# Nanobody replacements against FlhE

A tyrosine at the tail of the flagellar protein FlhE, from Gammaproteobacteria, caps the strand that this nanobody's CDR3 loop lies along. The structures and binding effects described here come from prediction, not experiment.

Target: MLTNKSTNYALTIPVLGPVPAGSVITSVNYSWNLSTLPSGLTVSLCHDTTATCVNVTSSKNGSVSNFNGLDANKKFIYVFRVSGSGSIFPVAYGMSDQVIVNYN

Starting nanobody: QVQLQESGGGSVQPGGSLTLSCAASGYISSSYYMGWFRQAPGKENEGVAAISLSDGSTTYADSVKGRFTISRDNAKDTVYLRMNSLKPEDTAIYYCASFEYRSGSIIYDLYWGQGTQVTVSS

Folding the sequences together gives this model.
Amino acid sequence: MLTNKSTNYALTIPVLGPVPAGSVITSVNYSWNLSTLPSGLTVSLCHDTTATCVNVTSSKNGSVSNFNGLDANKKFIYVFRVSGSGSIFPVAYGMSDQVIVNYN
Amino acid sequence: QVQLQESGGGSVQPGGSLTLSCAASGYISSSYYMGWFRQAPGKENEGVAAISLSDGSTTYADSVKGRFTISRDNAKDTVYLRMNSLKPEDTAIYYCASFEYRSGSIIYDLYWGQGTQVTVSS
Repeated sequence: MLTNKSTNYALTIPVLGPVPAGSVITSVNYSWNLSTLPSGLTVSLCHDTTATCVNVTSSKNGSVSNFNGLDANKKFIYVFRVSGSGSIFPVAYGMSDQVIVNYN
Repeated sequence: QVQLQESGGGSVQPGGSLTLSCAASGYISSSYYMGWFRQAPGKENEGVAAISLSDGSTTYADSVKGRFTISRDNAKDTVYLRMNSLKPEDTAIYYCASFEYRSGSIIYDLYWGQGTQVTVSS
């Protein structure tokens, strides 16, 4: 739940399933949603760490090739942030989020 | 897309037990997994346990092995997390998740809504 502006809110999508060692990404499909979309919202999808991210703010769902060739057996992170100062009103709740990792 | 709803949280003393449940609806396939992740205040969320709906195989985080048991009810597409020997560090909001393994892809579905609160305090 997003309550404060200028704060990073991270949802880590942990590696729970069996992705074979050595698999590499060939594309990533994503979907994110919030109960409300505050003005100044930025959404990033990151591979493994917040050093490797793609801005996905403009569309709640899509396909990206930015991670192609990277290790498919790493976690993904959604990072939500609202620019400005003070509280987010009304509070934005996380909803259904999806990442589809295509790999070789 | 699979829709997930968790329940069964509460407050217990250290050494206590709780059972969480997660119900799935929508599309379910034989390559489908369900599991749990948790988020403690001020921390990143972590995977806790997962179970295959095809063969019942399970995985656990090292921090919960021997204390937590994930199980399923095939008739209702529901999984349970039996948590025994609870410790204060198990205090978190628990969320259920699903993923599906297909040839050449893996699909992660998470619902990051309210979750179900587990509090372990003396």

Numbering is sequential along each chain, and every replacement is in the nanobody. CDR3 pairs its backbone with target D97, V99, V101 and Y103, while framework W112 rests against target Y9, A10, L11 and F80. Each variant is compared with the working design, the best so far.

## G104P, I106G and Y108F

Problem: What do G104P, I106G and Y108F do in CDR3?

Solution: The variant is expected to be a far weaker binder, with no reliable pose. The original residues all hydrogen-bond to the target's backbone. Proline lacks an amide hydrogen and glycine adds flexibility, so either could disturb that pairing.

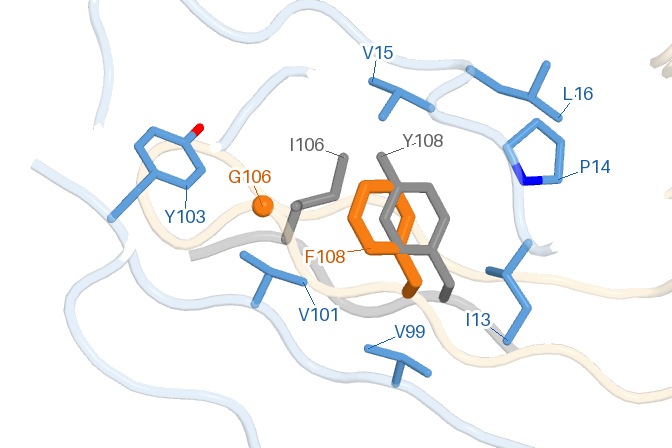
Y108F and I106G near target I13, V99 and V101, with old side chains gray, new ones orange and target residues blue. Here and below, any dashes link polar atoms that lie close in one sampled model; the discussion ignores those that don't recur across predictions.

## I106W and Y108A

Problem: How do I106W and Y108A fare along that strand?

Solution: A stronger binder is expected, and it becomes the working design. Binder I106 touched target G17, V19 and V101. Tryptophan spreads across target I13, V15, V19, F76, V99, V101 and Y103 and hydrogen-bonds to the A72 backbone. Binder A108 gives up contact with target I13 but keeps its backbone bond. Fuller hydrophobic burial is plausible, though neither replacement is isolated.

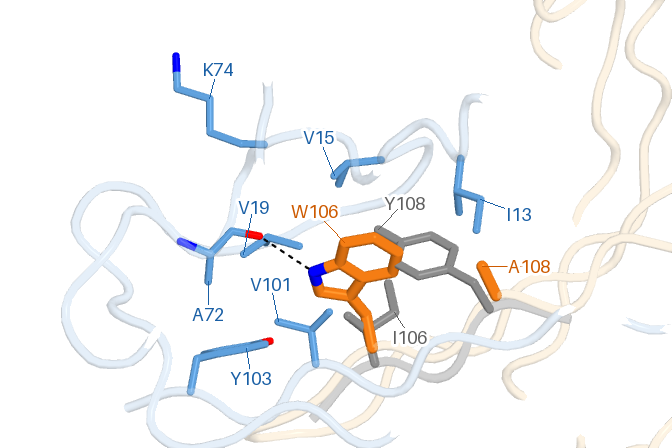
I106W and Y108A near target I13, V15, A72 and Y103.

## Y33F, F99L and Y101V

Problem: What follows from Y33F in CDR1 with F99L and Y101V in CDR3?

Solution: This variant is expected to bind more weakly. Binder F33 gains packing on target G17 and P18, and L99 trades target P14 for G17. Valine at 101 loses tyrosine's hydrogen bonds to the target's L16 and G17 backbone, a possible cost.

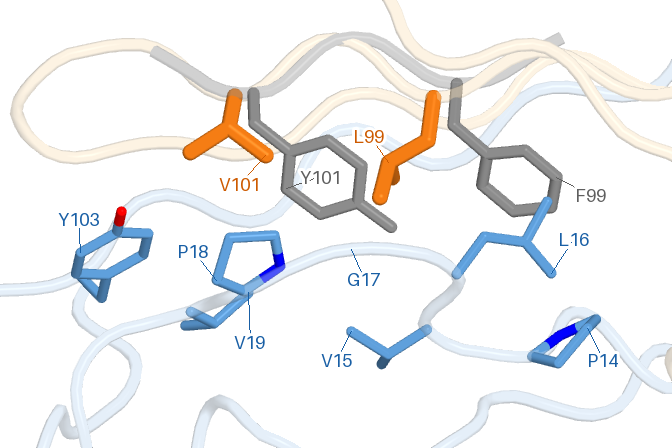
Y101V and F99L beside target P14 through P18.

## Y101S and A108I

Problem: What about Y101S with A108I?

Solution: Expect a much weaker binder, which the model cannot place with confidence. Serine may be too short to reach target L16 and G17, while isoleucine may crowd the strand pairing at target V99.

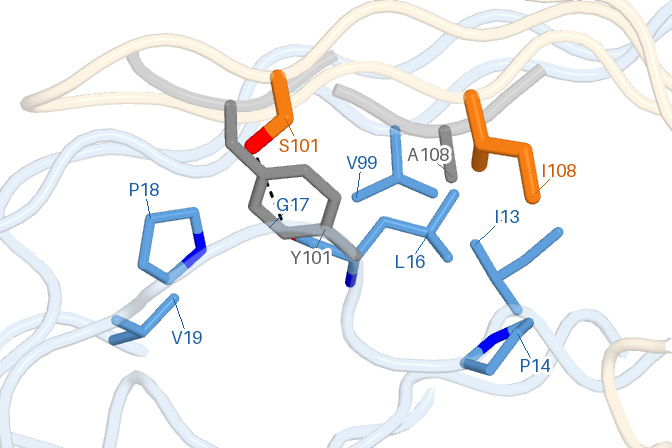
Y101S and A108I near target I13, L16, G17 and V99.

## S31D

Problem: Does S31D in CDR1 matter?

Solution: It is expected to make a far weaker binder. Neither side chain steadily touches FlhE. Elsewhere, binder F37, F99 and W112 lose target L11, P14 and Y9 respectively, but the contacts do not explain why.

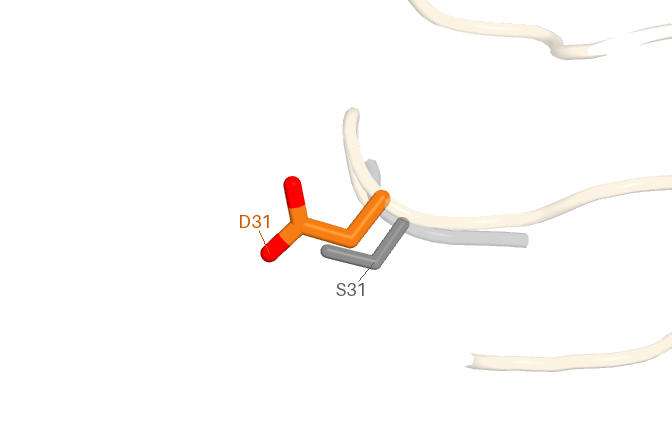
S31D, with no target residue close enough to draw.

## Y101W, G104S and Y111T

Problem: How does CDR3 respond to Y101W, G104S and Y111T?

Solution: Predicted binding is much weaker, and no dependable pose emerges. The replacements alter the hydrogen-bonding group facing target L16 and G17, restrict a flexible glycine and remove the ring against target M95. Any could contribute.

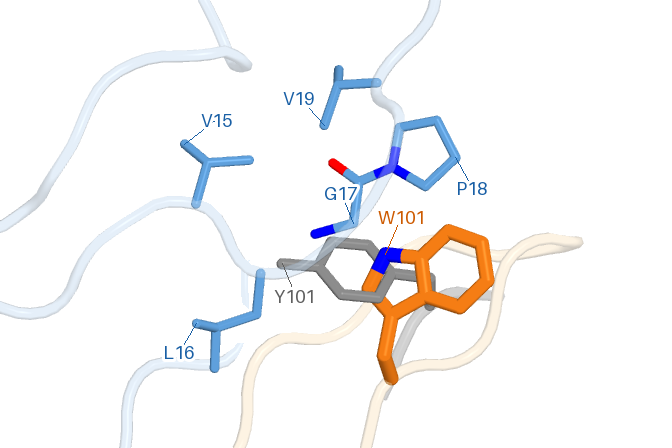
Y101W beside target L16, G17 and P18.

## A50R, S105L and L110Q

Problem: What happens with A50R in CDR2 plus S105L and L110Q in CDR3?

Solution: A far weaker binder is expected, its placement uncertain. Binder A50 grazed target L16, and S105 touched N102. Binder L110 lay on target L11 and I13, a greasy surface that probably suits glutamine poorly.

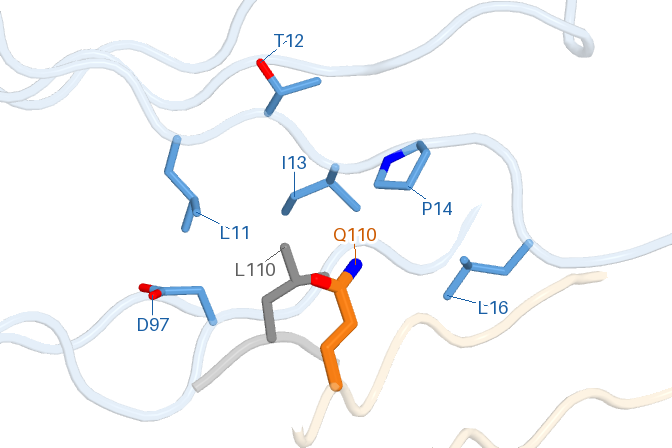
L110Q near target L11, I13 and D97.

## G104I, A108F and D109E

Problem: Where do G104I, A108F and D109E lead?

Solution: They are expected to yield a much weaker binder. Binder I104 keeps its backbone bond, F108 adds packing on target I13 and P14, and E109 exchanges contact with target Q98 for a hydrogen bond to S96. Binder F37 and F99 lose target L11 and P14 respectively, suggesting that the added bulk displaces existing packing.

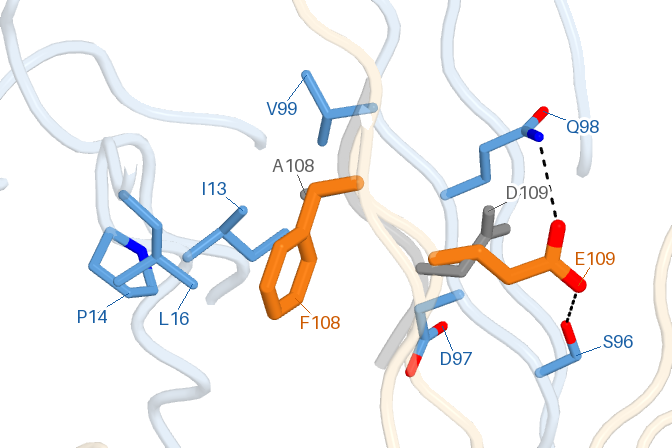
A108F and D109E near target I13, P14, S96 and Q98.

## Y101R

Problem: What does Y101R do alone?

Solution: The variant is expected to be a stronger binder and becomes the working design. Tyrosine hydrogen-bonded to the backbone of target L16 and G17, and arginine reaches P18 too. Its long, donor-rich side chain plausibly suits the loop's exposed carbonyls. Binder Y33 also gains target L16, and L110 gains P14.

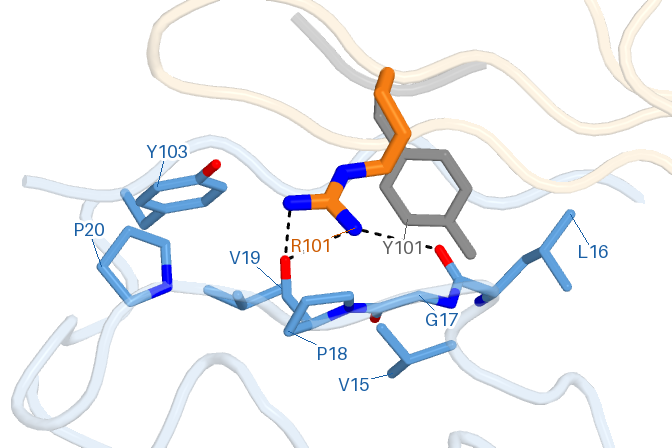
Y101R beside target L16, G17 and P18.

## E100R and I107L

Problem: How do E100R and I107L perform in CDR3?

Solution: The pair is expected to bind far more weakly, without a trustworthy pose. Binder E100 had no steady contact, and I107 lay against target Q98 and I100. Those contacts offer no clear explanation.

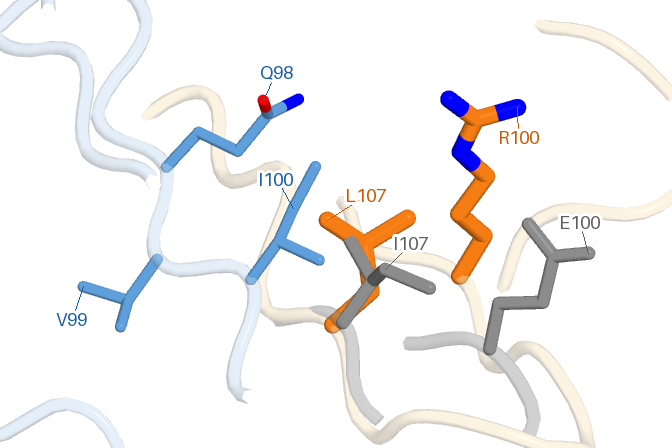
I107L and E100R near target Q98 and I100.

## W106K and Y111V

Problem: What is the effect of W106K with Y111V?

Solution: A much weaker binder is expected, and its pose is unresolved. Lysine would bring charge to tryptophan's hydrophobic seat among target V15, V19 and F76. Valine also shortens the side chain facing target M95 and S96.

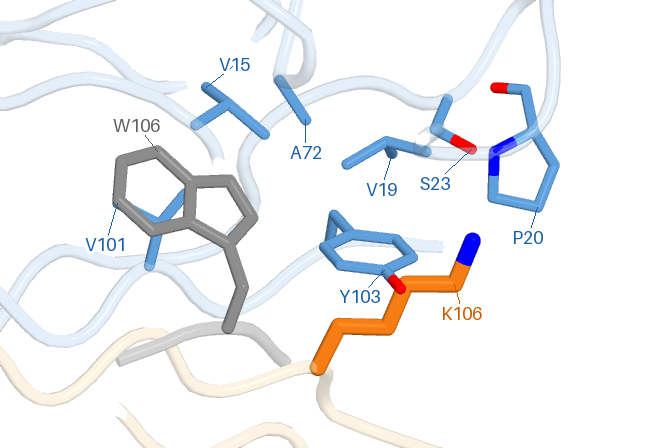
W106K, laid onto the earlier design's pose, near target V15, V19 and Y103.

## T59M and A108I

Problem: What comes of T59M in CDR2 with A108I?

Solution: This should be a far weaker binder, by prediction. Binder T59 brushed target L16, whereas methionine makes no steady contact. Binder I108 reaches target I13 and L16, but Y33, F37 and F99 lose their partners L16, L11 and P14, hinting at crowding.

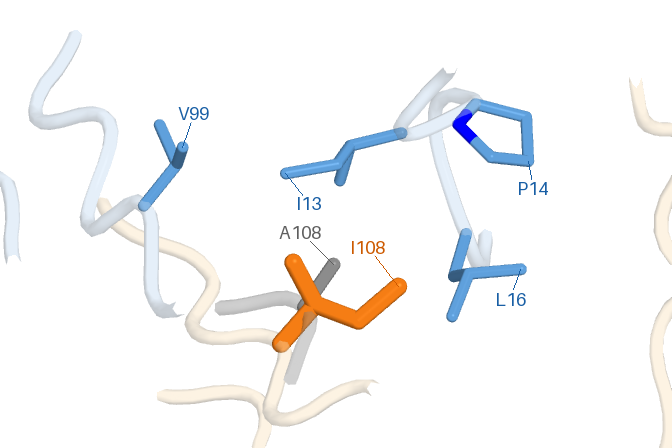
A108I near target I13, P14, L16 and V99.

## A108I

Problem: And A108I by itself?

Solution: It too is expected to be a much weaker binder. Isoleucine packs on target I13, P14 and L16 but loses alanine's backbone bond to target V99, and the same neighboring contacts disappear. The branched side chain appears to wedge the interface out of position.

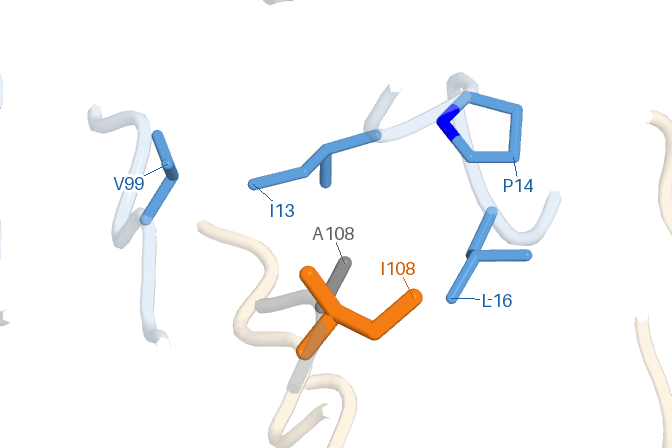
A108I beside target I13, P14, L16 and V99.

## L110P

Problem: What does L110P do within the paired strand?

Solution: Expected binding falls sharply, and no convincing pose remains. Leucine covered target L11, I13 and P14 and paired with the D97 backbone. Proline has less reach and cannot donate a backbone hydrogen bond, so it probably compromises both roles.

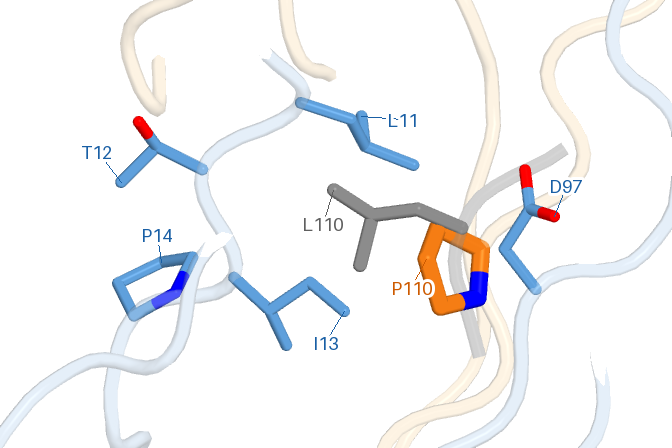
L110P near target L11, I13, P14 and D97.

## R102W, W106V and A108Q

Problem: How does the combination of R102W, W106V and A108Q behave?

Solution: It is expected to be a far weaker binder, with no settled placement. Binder R102 only skimmed target Y103. Valine cannot supply tryptophan's breadth or its hydrogen bond to target A72, and glutamine may crowd position 108.

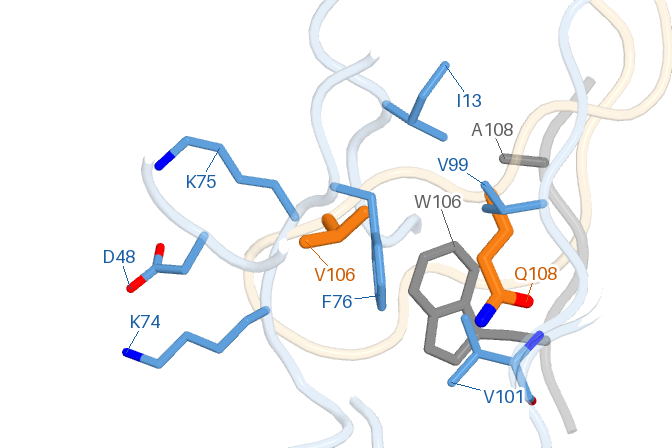
W106V and A108Q, laid onto the earlier design's pose, near target I13, F76 and V101.

## S31D, E100R and I107L

Problem: What happens when S31D, E100R and I107L come together?

Solution: A stronger binder is expected, and all three enter the working design. Binder D31 still lacks steady contact, R100 grazes target I100, and L107 keeps isoleucine's partners, target Q98 and I100. Framework N45 gains target L11, while binder R101 loses its bond to L16. These small shifts do not explain why replacements that fared badly in separate variants do well together.

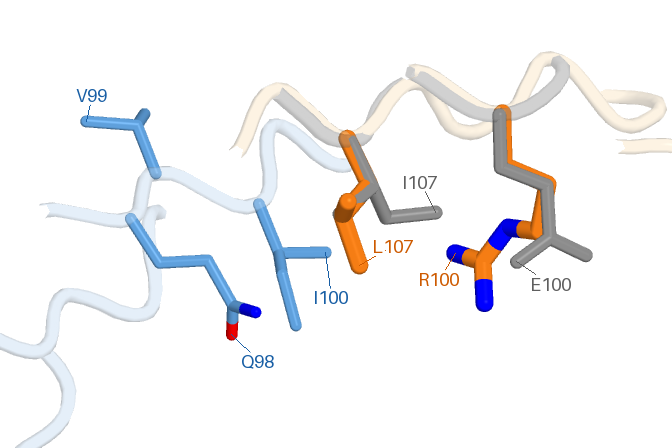
I107L and E100R beside target Q98 and I100.

## What FlhE asks of a binder

The best design carries S31D, E100R, Y101R, I106W, I107L and Y108A. It has a confidently modelled interface and is expected to be a far stronger binder than the starting nanobody.

Final nanobody: QVQLQESGGGSVQPGGSLTLSCAASGYISSDYYMGWFRQAPGKENEGVAAISLSDGSTTYADSVKGRFTISRDNAKDTVYLRMNSLKPEDTAIYYCASFRRRSGSWLADLYWGQGTQVTVSS

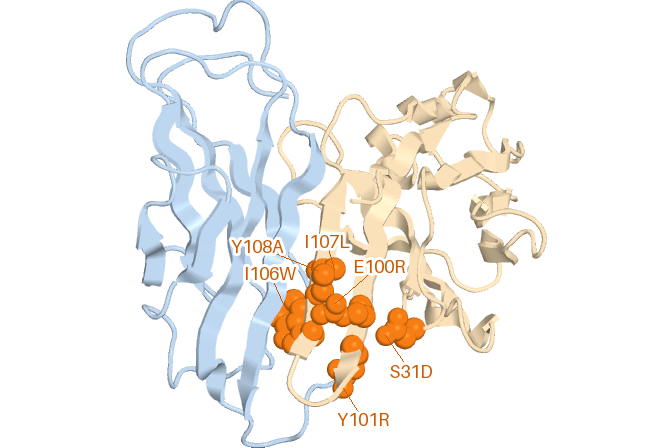
The final complex, with FlhE pale blue, the nanobody pale orange and side chains that differ from the start as orange spheres.

The predictions favor an unbroken CDR3 strand, with binder positions 104, 106, 108 and 110 pairing along target Y103 to D97. They favor tryptophan at 106 against target V15, F76 and Y103, small alanine at 108, and leucine at 110 over target L11, I13 and P14. Arginine at 101 suits the target's L16 to P18 loop. Binder F37, F99 and W112 supply aromatic packing, although none is varied alone.

The predictions disfavor proline in the strand and, alongside W106, bulk at 108. Variants with smaller or polar side chains at 106 or 110 also fare poorly, mostly with other replacements present. D31, R100 and L107 are favored only as a set.